# Substitutions in a nanobody against a Bacteroidota antibiotic biosynthesis monooxygenase

The target was an antibiotic biosynthesis monooxygenase from Bacteroidota.

Target sequence: MIVRLVKMTFRPEEVQRFQGLFERWKDKIIGSPGCLALELLHDVEDPCVFFTHSHWRSPADLEAYRVSDVFGNVWPVVKTLFSSPAEAWSTTSEHLLPERKSSTPHLPE

Starting nanobody, numbered sequentially along the chain: QWQLVESGGGLVQAGGSLRLSCTASGFLLRLYVVGWYRQTAGNEREWVAFIYRNGDTLYADSVKGRFTISRDNAKNTVYLQMNSLKPEDTAVYYCAALGPSPDNDLDITTYWGQGTPVTVSS

The two are predicted to dock like this:
């Protein structure tokens, strides 16, 4: 499984445009073969900075998406809205800890 | 090699109409998102309209309802129908074909035309 992060920095006047494009295309993106999860993240400090956080079954599925009609429609337009070049990382999960719950009564911490 | 050529620009009275054409040679426009941009002197190019490979469209707020982008893949051509023209629509109009870059997954391949001037007189 591949965890992919893409950092995007938009011109301020294009932020709402990007949000509209993501709404329009998100269902087609997650519907791509081997896309297991898709999340849009918004930086808490810089209103112009967003990340896509996606999970892909395999490197081959991610590559198939990158040559797909969905990607060919979406990415070229999104890129025109940037104020600086995008950055991306393709990673594997090394550690995943369970979501923390209240466990105080019986675990020494 | 490849070429992208705009035509149909000119001088028109306010309230008038023009139809711009953008024709490709050396590559297939149907494989690309196609956009119209415009530029006034001393300013950066601004996008005006996009047409996606599936035929869906996107317009800038300043032209919505007045401009219509369309494509004819058999003629390897994209059009911009401009109605209800205003003096502020005066610009050089550029056609662009946008697609993914095979060399870098974050880059795009962009073909630009040379531009066609549009002047809207009051």
């Amino acid at each position: 499984m591949i965890v992919r992060l893409v950092k995007m920095t938009f011109r301020p006047e294009e932020v709402q445009r990007f949000q509209g494009l993501f709404e329009r295309w998100k269902d087609k993106i997650i519907g791509s073969p081997g896309c297991l999860a898709l999340e849009l993240l918004h930086d808490v400090e810089d209103p112009c900075v967003f990340f896509t956080h996606s999970h892909w079954r395999s490197p081959a599925d991610l590559e198939a998406y990158r040559v797909s009609d969905v990607f060919g429609n979406v990415w070229p337009v999104v890129k025109t809205l940037f104020s600086s070049p995008a950055e991306a990382w393709s990673t594997t999960s090394e550690h995943l800890l369970p979501e923390r719950k209240s466990s105080t009564p019986h675990l020494p911490e | 090699q490849w070429q992208l050529v705009e035509s149909g620009g000119g001088l028109v009275q306010a309230g008038g109409s023009l139809r711009l054409s953008c024709t490709a040679s050396g590559f297939l426009l149907r494989l690309y998102v196609v956009g119209w941009y415009r530029q006034t002197a001393g300013n950066e190019r601004e996008w005006v309209a996009f047409i996606y490979r599936n035929g869906d469209t996107l317009y800038a707020d300043s032209v919505k309802g007045r401009f219509t982008i369309s494509r004819d893949n058999a003629k390897n051509t994209v059009y911009l129908q401009m109605n209800s023209l205003k003096p502020e629509d005066t610009a050089v109009y550029y056609c662009a074909a946008l697609g993914p870059s095979p060399d870098n997954d974050l880059d795009i391949t962009t073909y630009w035309g040379q531009g066609t001037p549009v002047t809207v007189s009051s």

Nothing was measured in a laboratory: every structure and outcome here was a computational prediction.

## L98->V

With L98->V in the binder, predicted affinity fell sharply from that of the starting nanobody, the first baseline. L98, in the CDR3 loop, had rested against the target's P76. The variant could not be placed reliably, perhaps because the shorter valine no longer reached that proline.

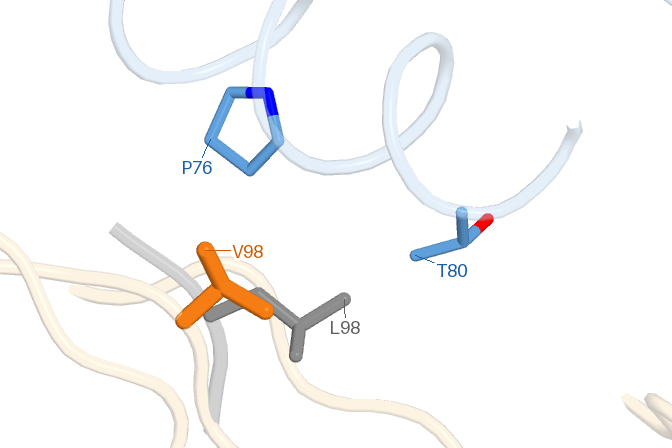
L98->V overlaid on the earlier pose near P76 and T80, with the old side chain gray, the new one orange and target residues blue. Here and below, any dashes link polar atoms that lie close in one sampled model; the text follows the consensus of the predictions, so the two can differ.

## D56->K

The computed verdict on D56->K was a large loss. In CDR2, D56 had only grazed the target's R24. Lysine left the binding arrangement uncertain, possibly because it replaced a weak attraction to that arginine with repulsion.

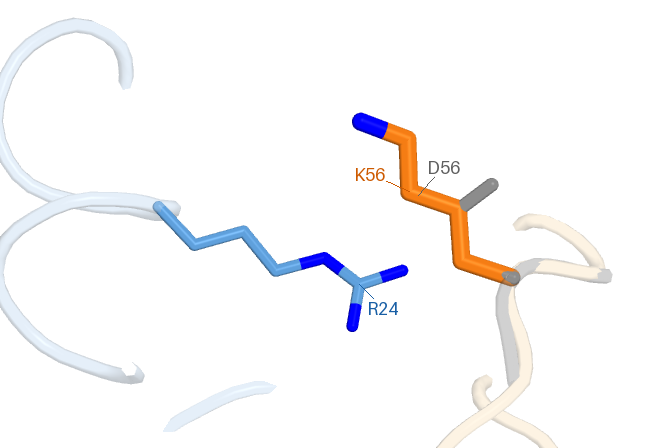
D56->K overlaid on the earlier pose beside target R24.

## Y52->I and R53->H

Engineering in Y52->I and R53->H made the binder a looser predicted partner. In CDR2, Y52 had touched target W25, N73 and V77, whereas isoleucine reached only N73. H53 hydrogen-bonded to N73 but lacked arginine's salt bridge to target D69. New contacts elsewhere did not compensate, and either substitution could have been responsible.

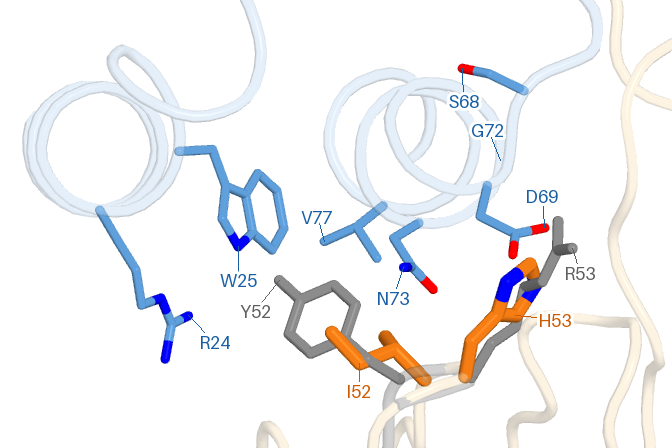
Y52->I and R53->H among target W25, D69, N73 and V77.

## R53->Q

Against the baseline, R53->Q was computed to be strongly negative for binding. R53 had paired with target D69 and hydrogen-bonded to N73 through the backbone. No dependable complex emerged with neutral glutamine, which, alongside the histidine design, suggested that the positive charge mattered.

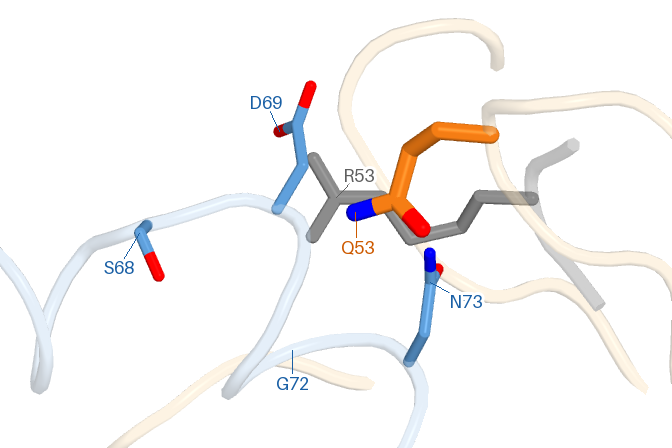
R53->Q near target D69, G72 and N73.

## T57->I

When T57->I went into CDR2, modelled affinity dropped steeply. T57 had made a backbone hydrogen bond to target R24, and the variant's placement was uncertain. Isoleucine retains the same backbone groups, so that contact alone did not explain the loss.

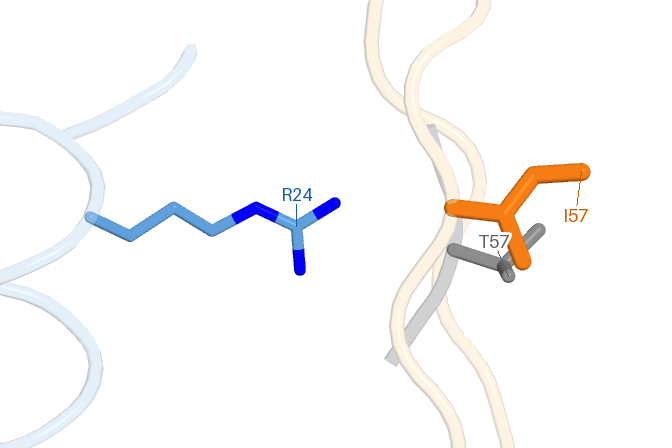
T57->I beside target R24.

## P100->T

For P100->T, the predicted verdict was neutral, and the baseline kept its proline. This CDR3 position went from touching target F71 and G72 to touching F71 and P76, apparently an even trade.

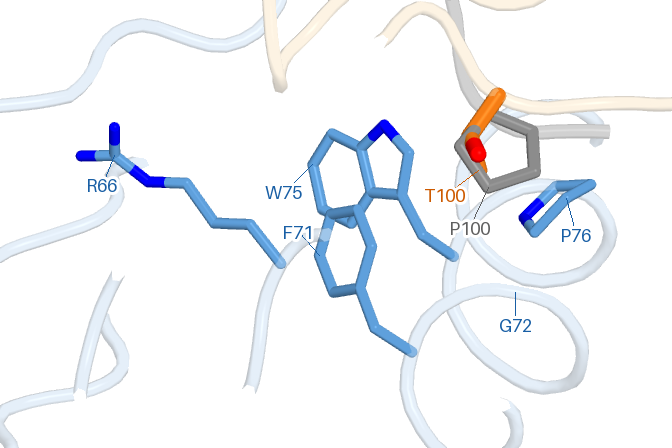
P100->T near target F71, G72 and P76.

## F50->Y and L98->I

Built with F50->Y and L98->I, the binder was expected to be a much looser partner. F50 in CDR2 had leaned on target V77, and L98 on P76, but the variant had no trustworthy position. Either the added hydroxyl or the shifted branching might have disturbed this nonpolar fit.

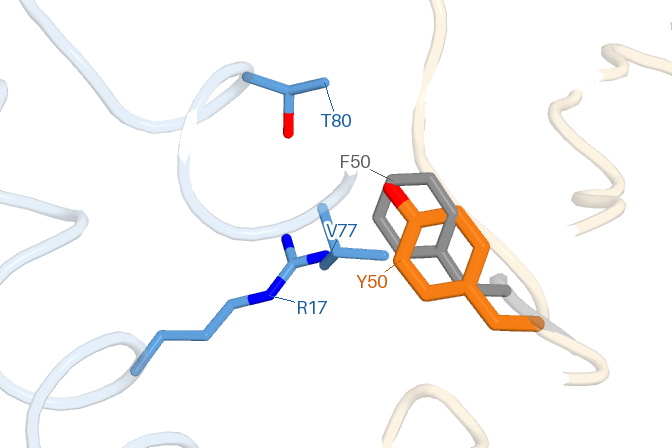
F50->Y near target R17, V77 and T80.

## L106->Q

Compared with the baseline, L106->Q came out strongly negative for predicted binding. L106 in CDR3 had nestled against target W75, E87 and A88, with a backbone hydrogen bond to W75. Glutamine yielded no reliable complex, and its polar amide probably suited that niche poorly.

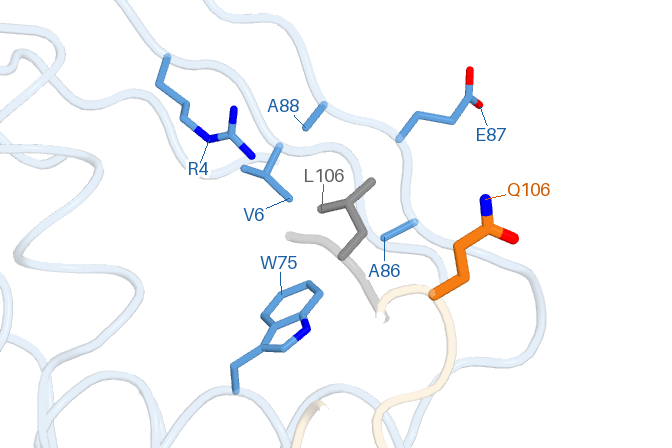
L106->Q overlaid on the earlier pose among target W75, E87 and A88.

## N54->S and L106->Q

Putting in N54->S with L106->Q lowered predicted affinity greatly and again left the placement unresolved. N54 in CDR2 had only brushed target W25 and N73. Since L106->Q had been costly alone, this showed only that serine did not rescue it.

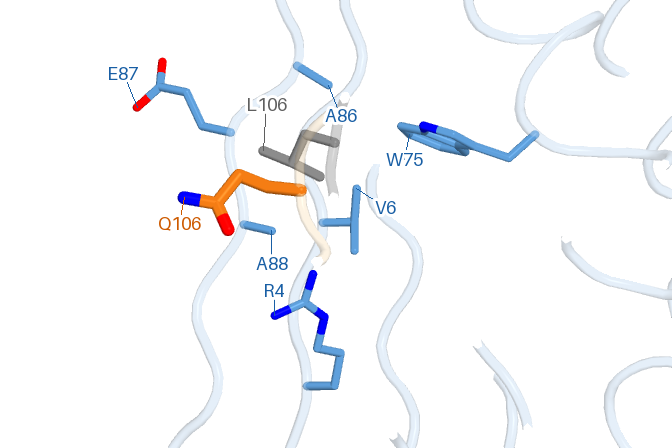
L106->Q near target W75, A86, E87 and A88.

## D56->W and G99->I

The computed verdict on D56->W with G99->I was a loss. D56 had lightly touched target R24, and G99 in CDR3 had skimmed P76. Both substitutions added bulk, but the resulting complex was uncertain and their effects could not be separated.

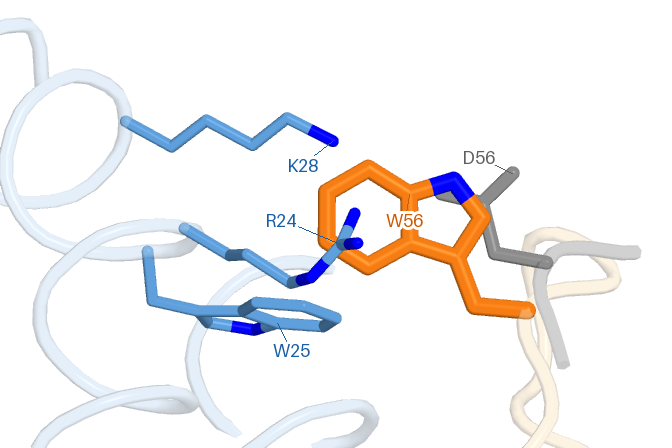
D56->W near target R24, W25 and K28.

## Y59->D

Engineering in Y59->D made the binder a tighter predicted partner, and this design became the baseline. Y59 in CDR2 had lacked any consistent target contact, whereas D59 formed a backbone hydrogen bond to target R17. A negative side chain may have helped the segment settle near that arginine. The binder's W47 and F50 also gained packing against target L81 and T80, respectively.

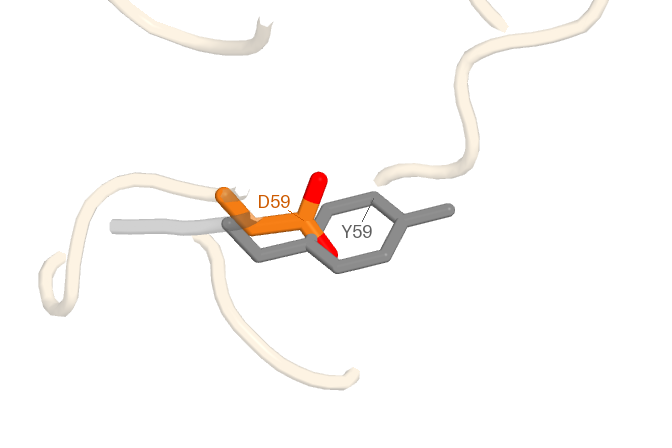
Y59->D, with no target residue near enough to be drawn.

## D107->T

Against this new baseline, D107->T was computed to be strongly negative for binding. D107 in CDR3 had made only glancing contact with target W75 and K79, yet the variant could not be positioned confidently. Aspartate may have supplied attraction to the lysine or supported the loop's shape.

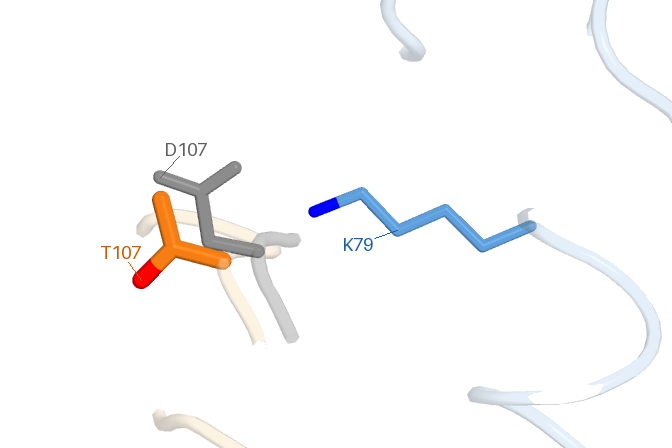
D107->T beside target K79.

## Y52->F and L58->F

When Y52->F and L58->F entered CDR2, predicted affinity rose, and both were carried forward. F52 kept tyrosine's contacts with target W25, N73 and V77 and added L21. F58 kept leucine's contacts with R17 and L21 and extended to V77 and L81. Elsewhere, the binder's T57 regained its backbone bond to R24, while W47 lost contact with R17. The rings plausibly covered the hydrophobic helical surface more fully, though neither could be credited alone.

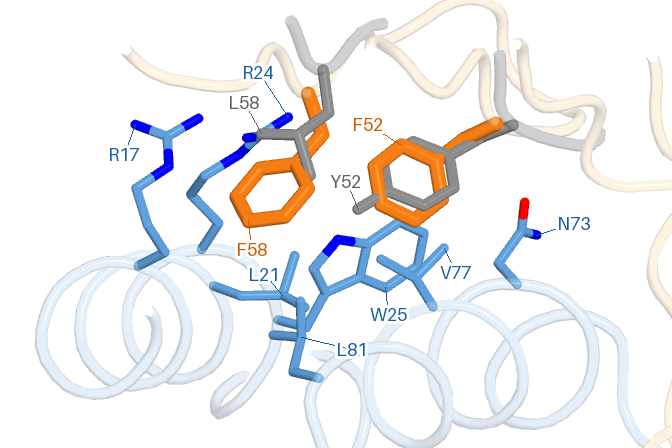
Y52->F and L58->F among target L21, W25, V77 and L81.

## D105->T

For D105->T, the predicted verdict was a large loss. D105 in CDR3 had formed salt bridges with target R4 and R66, while neutral threonine merely grazed R66. Losing that charge pairing was the likely cause, although the binder's W47 and F50 also shed contacts.

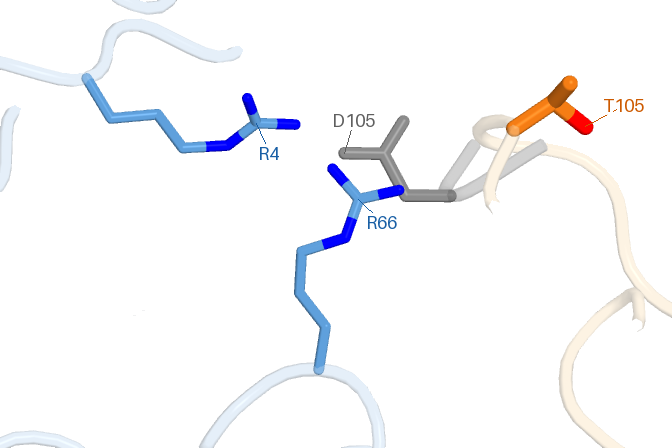
D105->T beside target R4 and R66.

## I108->F

With I108->F built in, the binder was modelled as a far looser partner. I108 in CDR3 had fitted against target P76 and K79. Phenylalanine gave no credible arrangement, perhaps because its ring was too large for the space.

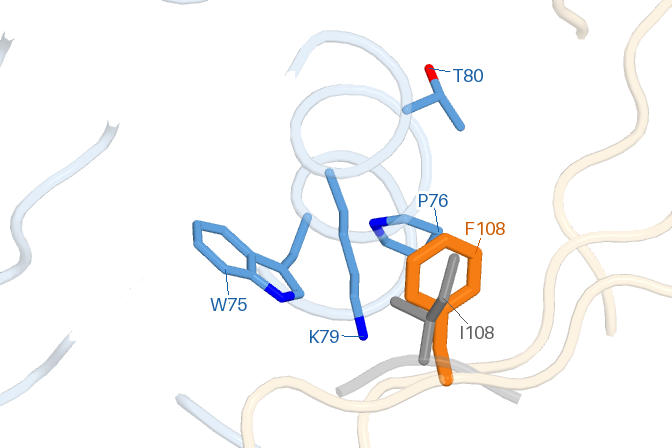
I108->F near target W75, P76, K79 and T80.

## G99->E

Relative to the baseline, G99->E was positive for computed binding and was kept. Glutamate, like glycine, hardly touched target P76. The neighbouring P100 gained packing on P76, while the binder's R53 lost its packing on D69 but kept the salt bridge. A shift in CDR3 may have helped, but glutamate's own contacts did not explain the gain.

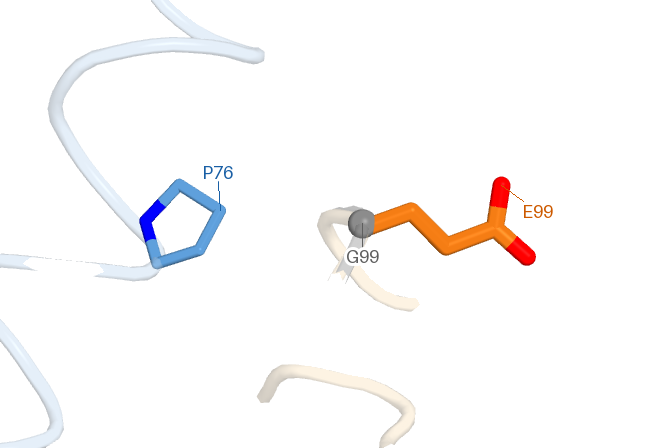
G99->E beside target P76.

## L106->V

Putting L106->V into the binder cut predicted affinity sharply. Leucine had lain against target W75, A86, E87 and A88, whereas valine only brushed K79, and the binder's P100 lost contact with F71. Taken with the glutamine result, this suggested that the site needed both reach and nonpolar character.

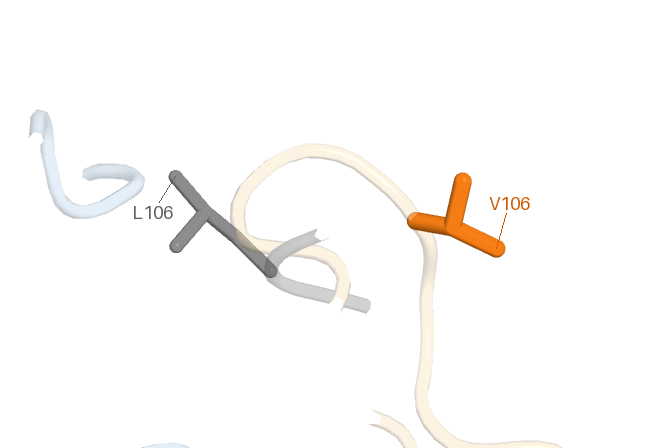
L106->V with the old binder overlaid on the new pose and no target residue near enough to be drawn.

## D107->Y

Computed against the baseline, D107->Y was strongly negative for binding. Aspartate's faint contacts with target W75 and K79 gave way to an unresolved complex. Small threonine and large tyrosine had now both fared badly, pointing to aspartate's charge or structural role more than to size.

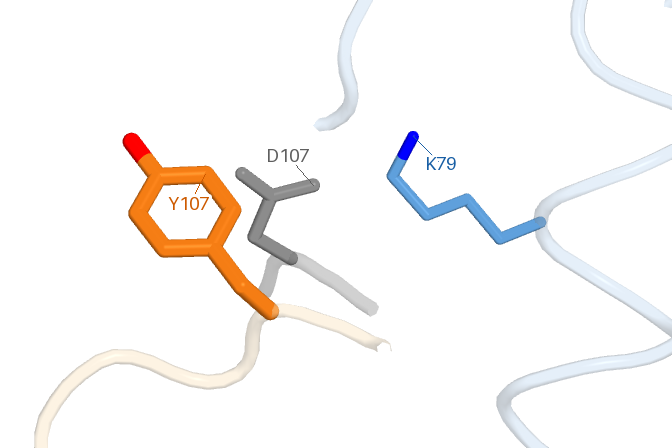
D107->Y overlaid on the earlier pose beside target K79.

## The resulting design

The best design combined Y52->F, L58->F, Y59->D and G99->E. It was predicted to bind far better than the start, with a confidently modelled interface.

Final sequence: QWQLVESGGGLVQAGGSLRLSCTASGFLLRLYVVGWYRQTAGNEREWVAFIFRNGDTFDADSVKGRFTISRDNAKNTVYLQMNSLKPEDTAVYYCAALEPSPDNDLDITTYWGQGTPVTVSS

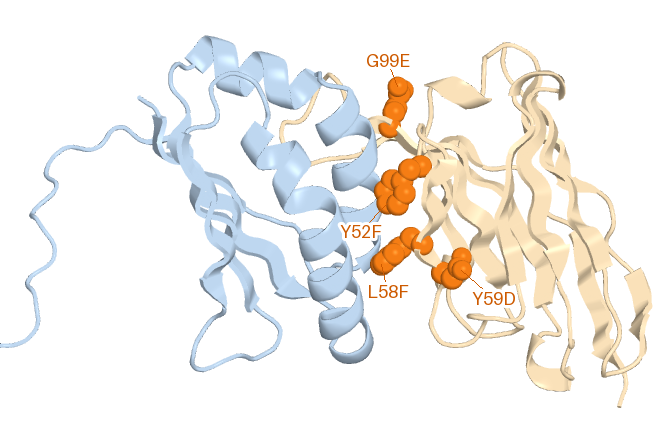
The final complex, with the target pale blue, the binder pale orange and side chains that differ from the start as orange spheres.

## What the predictions favored

In CDR2, the predictions favored phenylalanines at 50, 52 and 58 over the target's helical patch of L21, W25, V77 and L81. Around it they favored complementary charges: binder R53 at target D69, D105 at R4 and R66, and D59 near R17, which also paired with framework D61. In CDR3, they favored closely fitted aliphatic side chains, with L98 and I108 on target P76 and L106 against W75 and A88, along with glutamate at 99. Position 100 tolerated threonine.

The predictions argued against removing the charges at 53 and 105, shortening L98 or L106, making 106 polar, or putting a bulky ring at 108. They also favored keeping D56, T57 and D107, where light or backbone contacts had given little warning of how costly a substitution could be.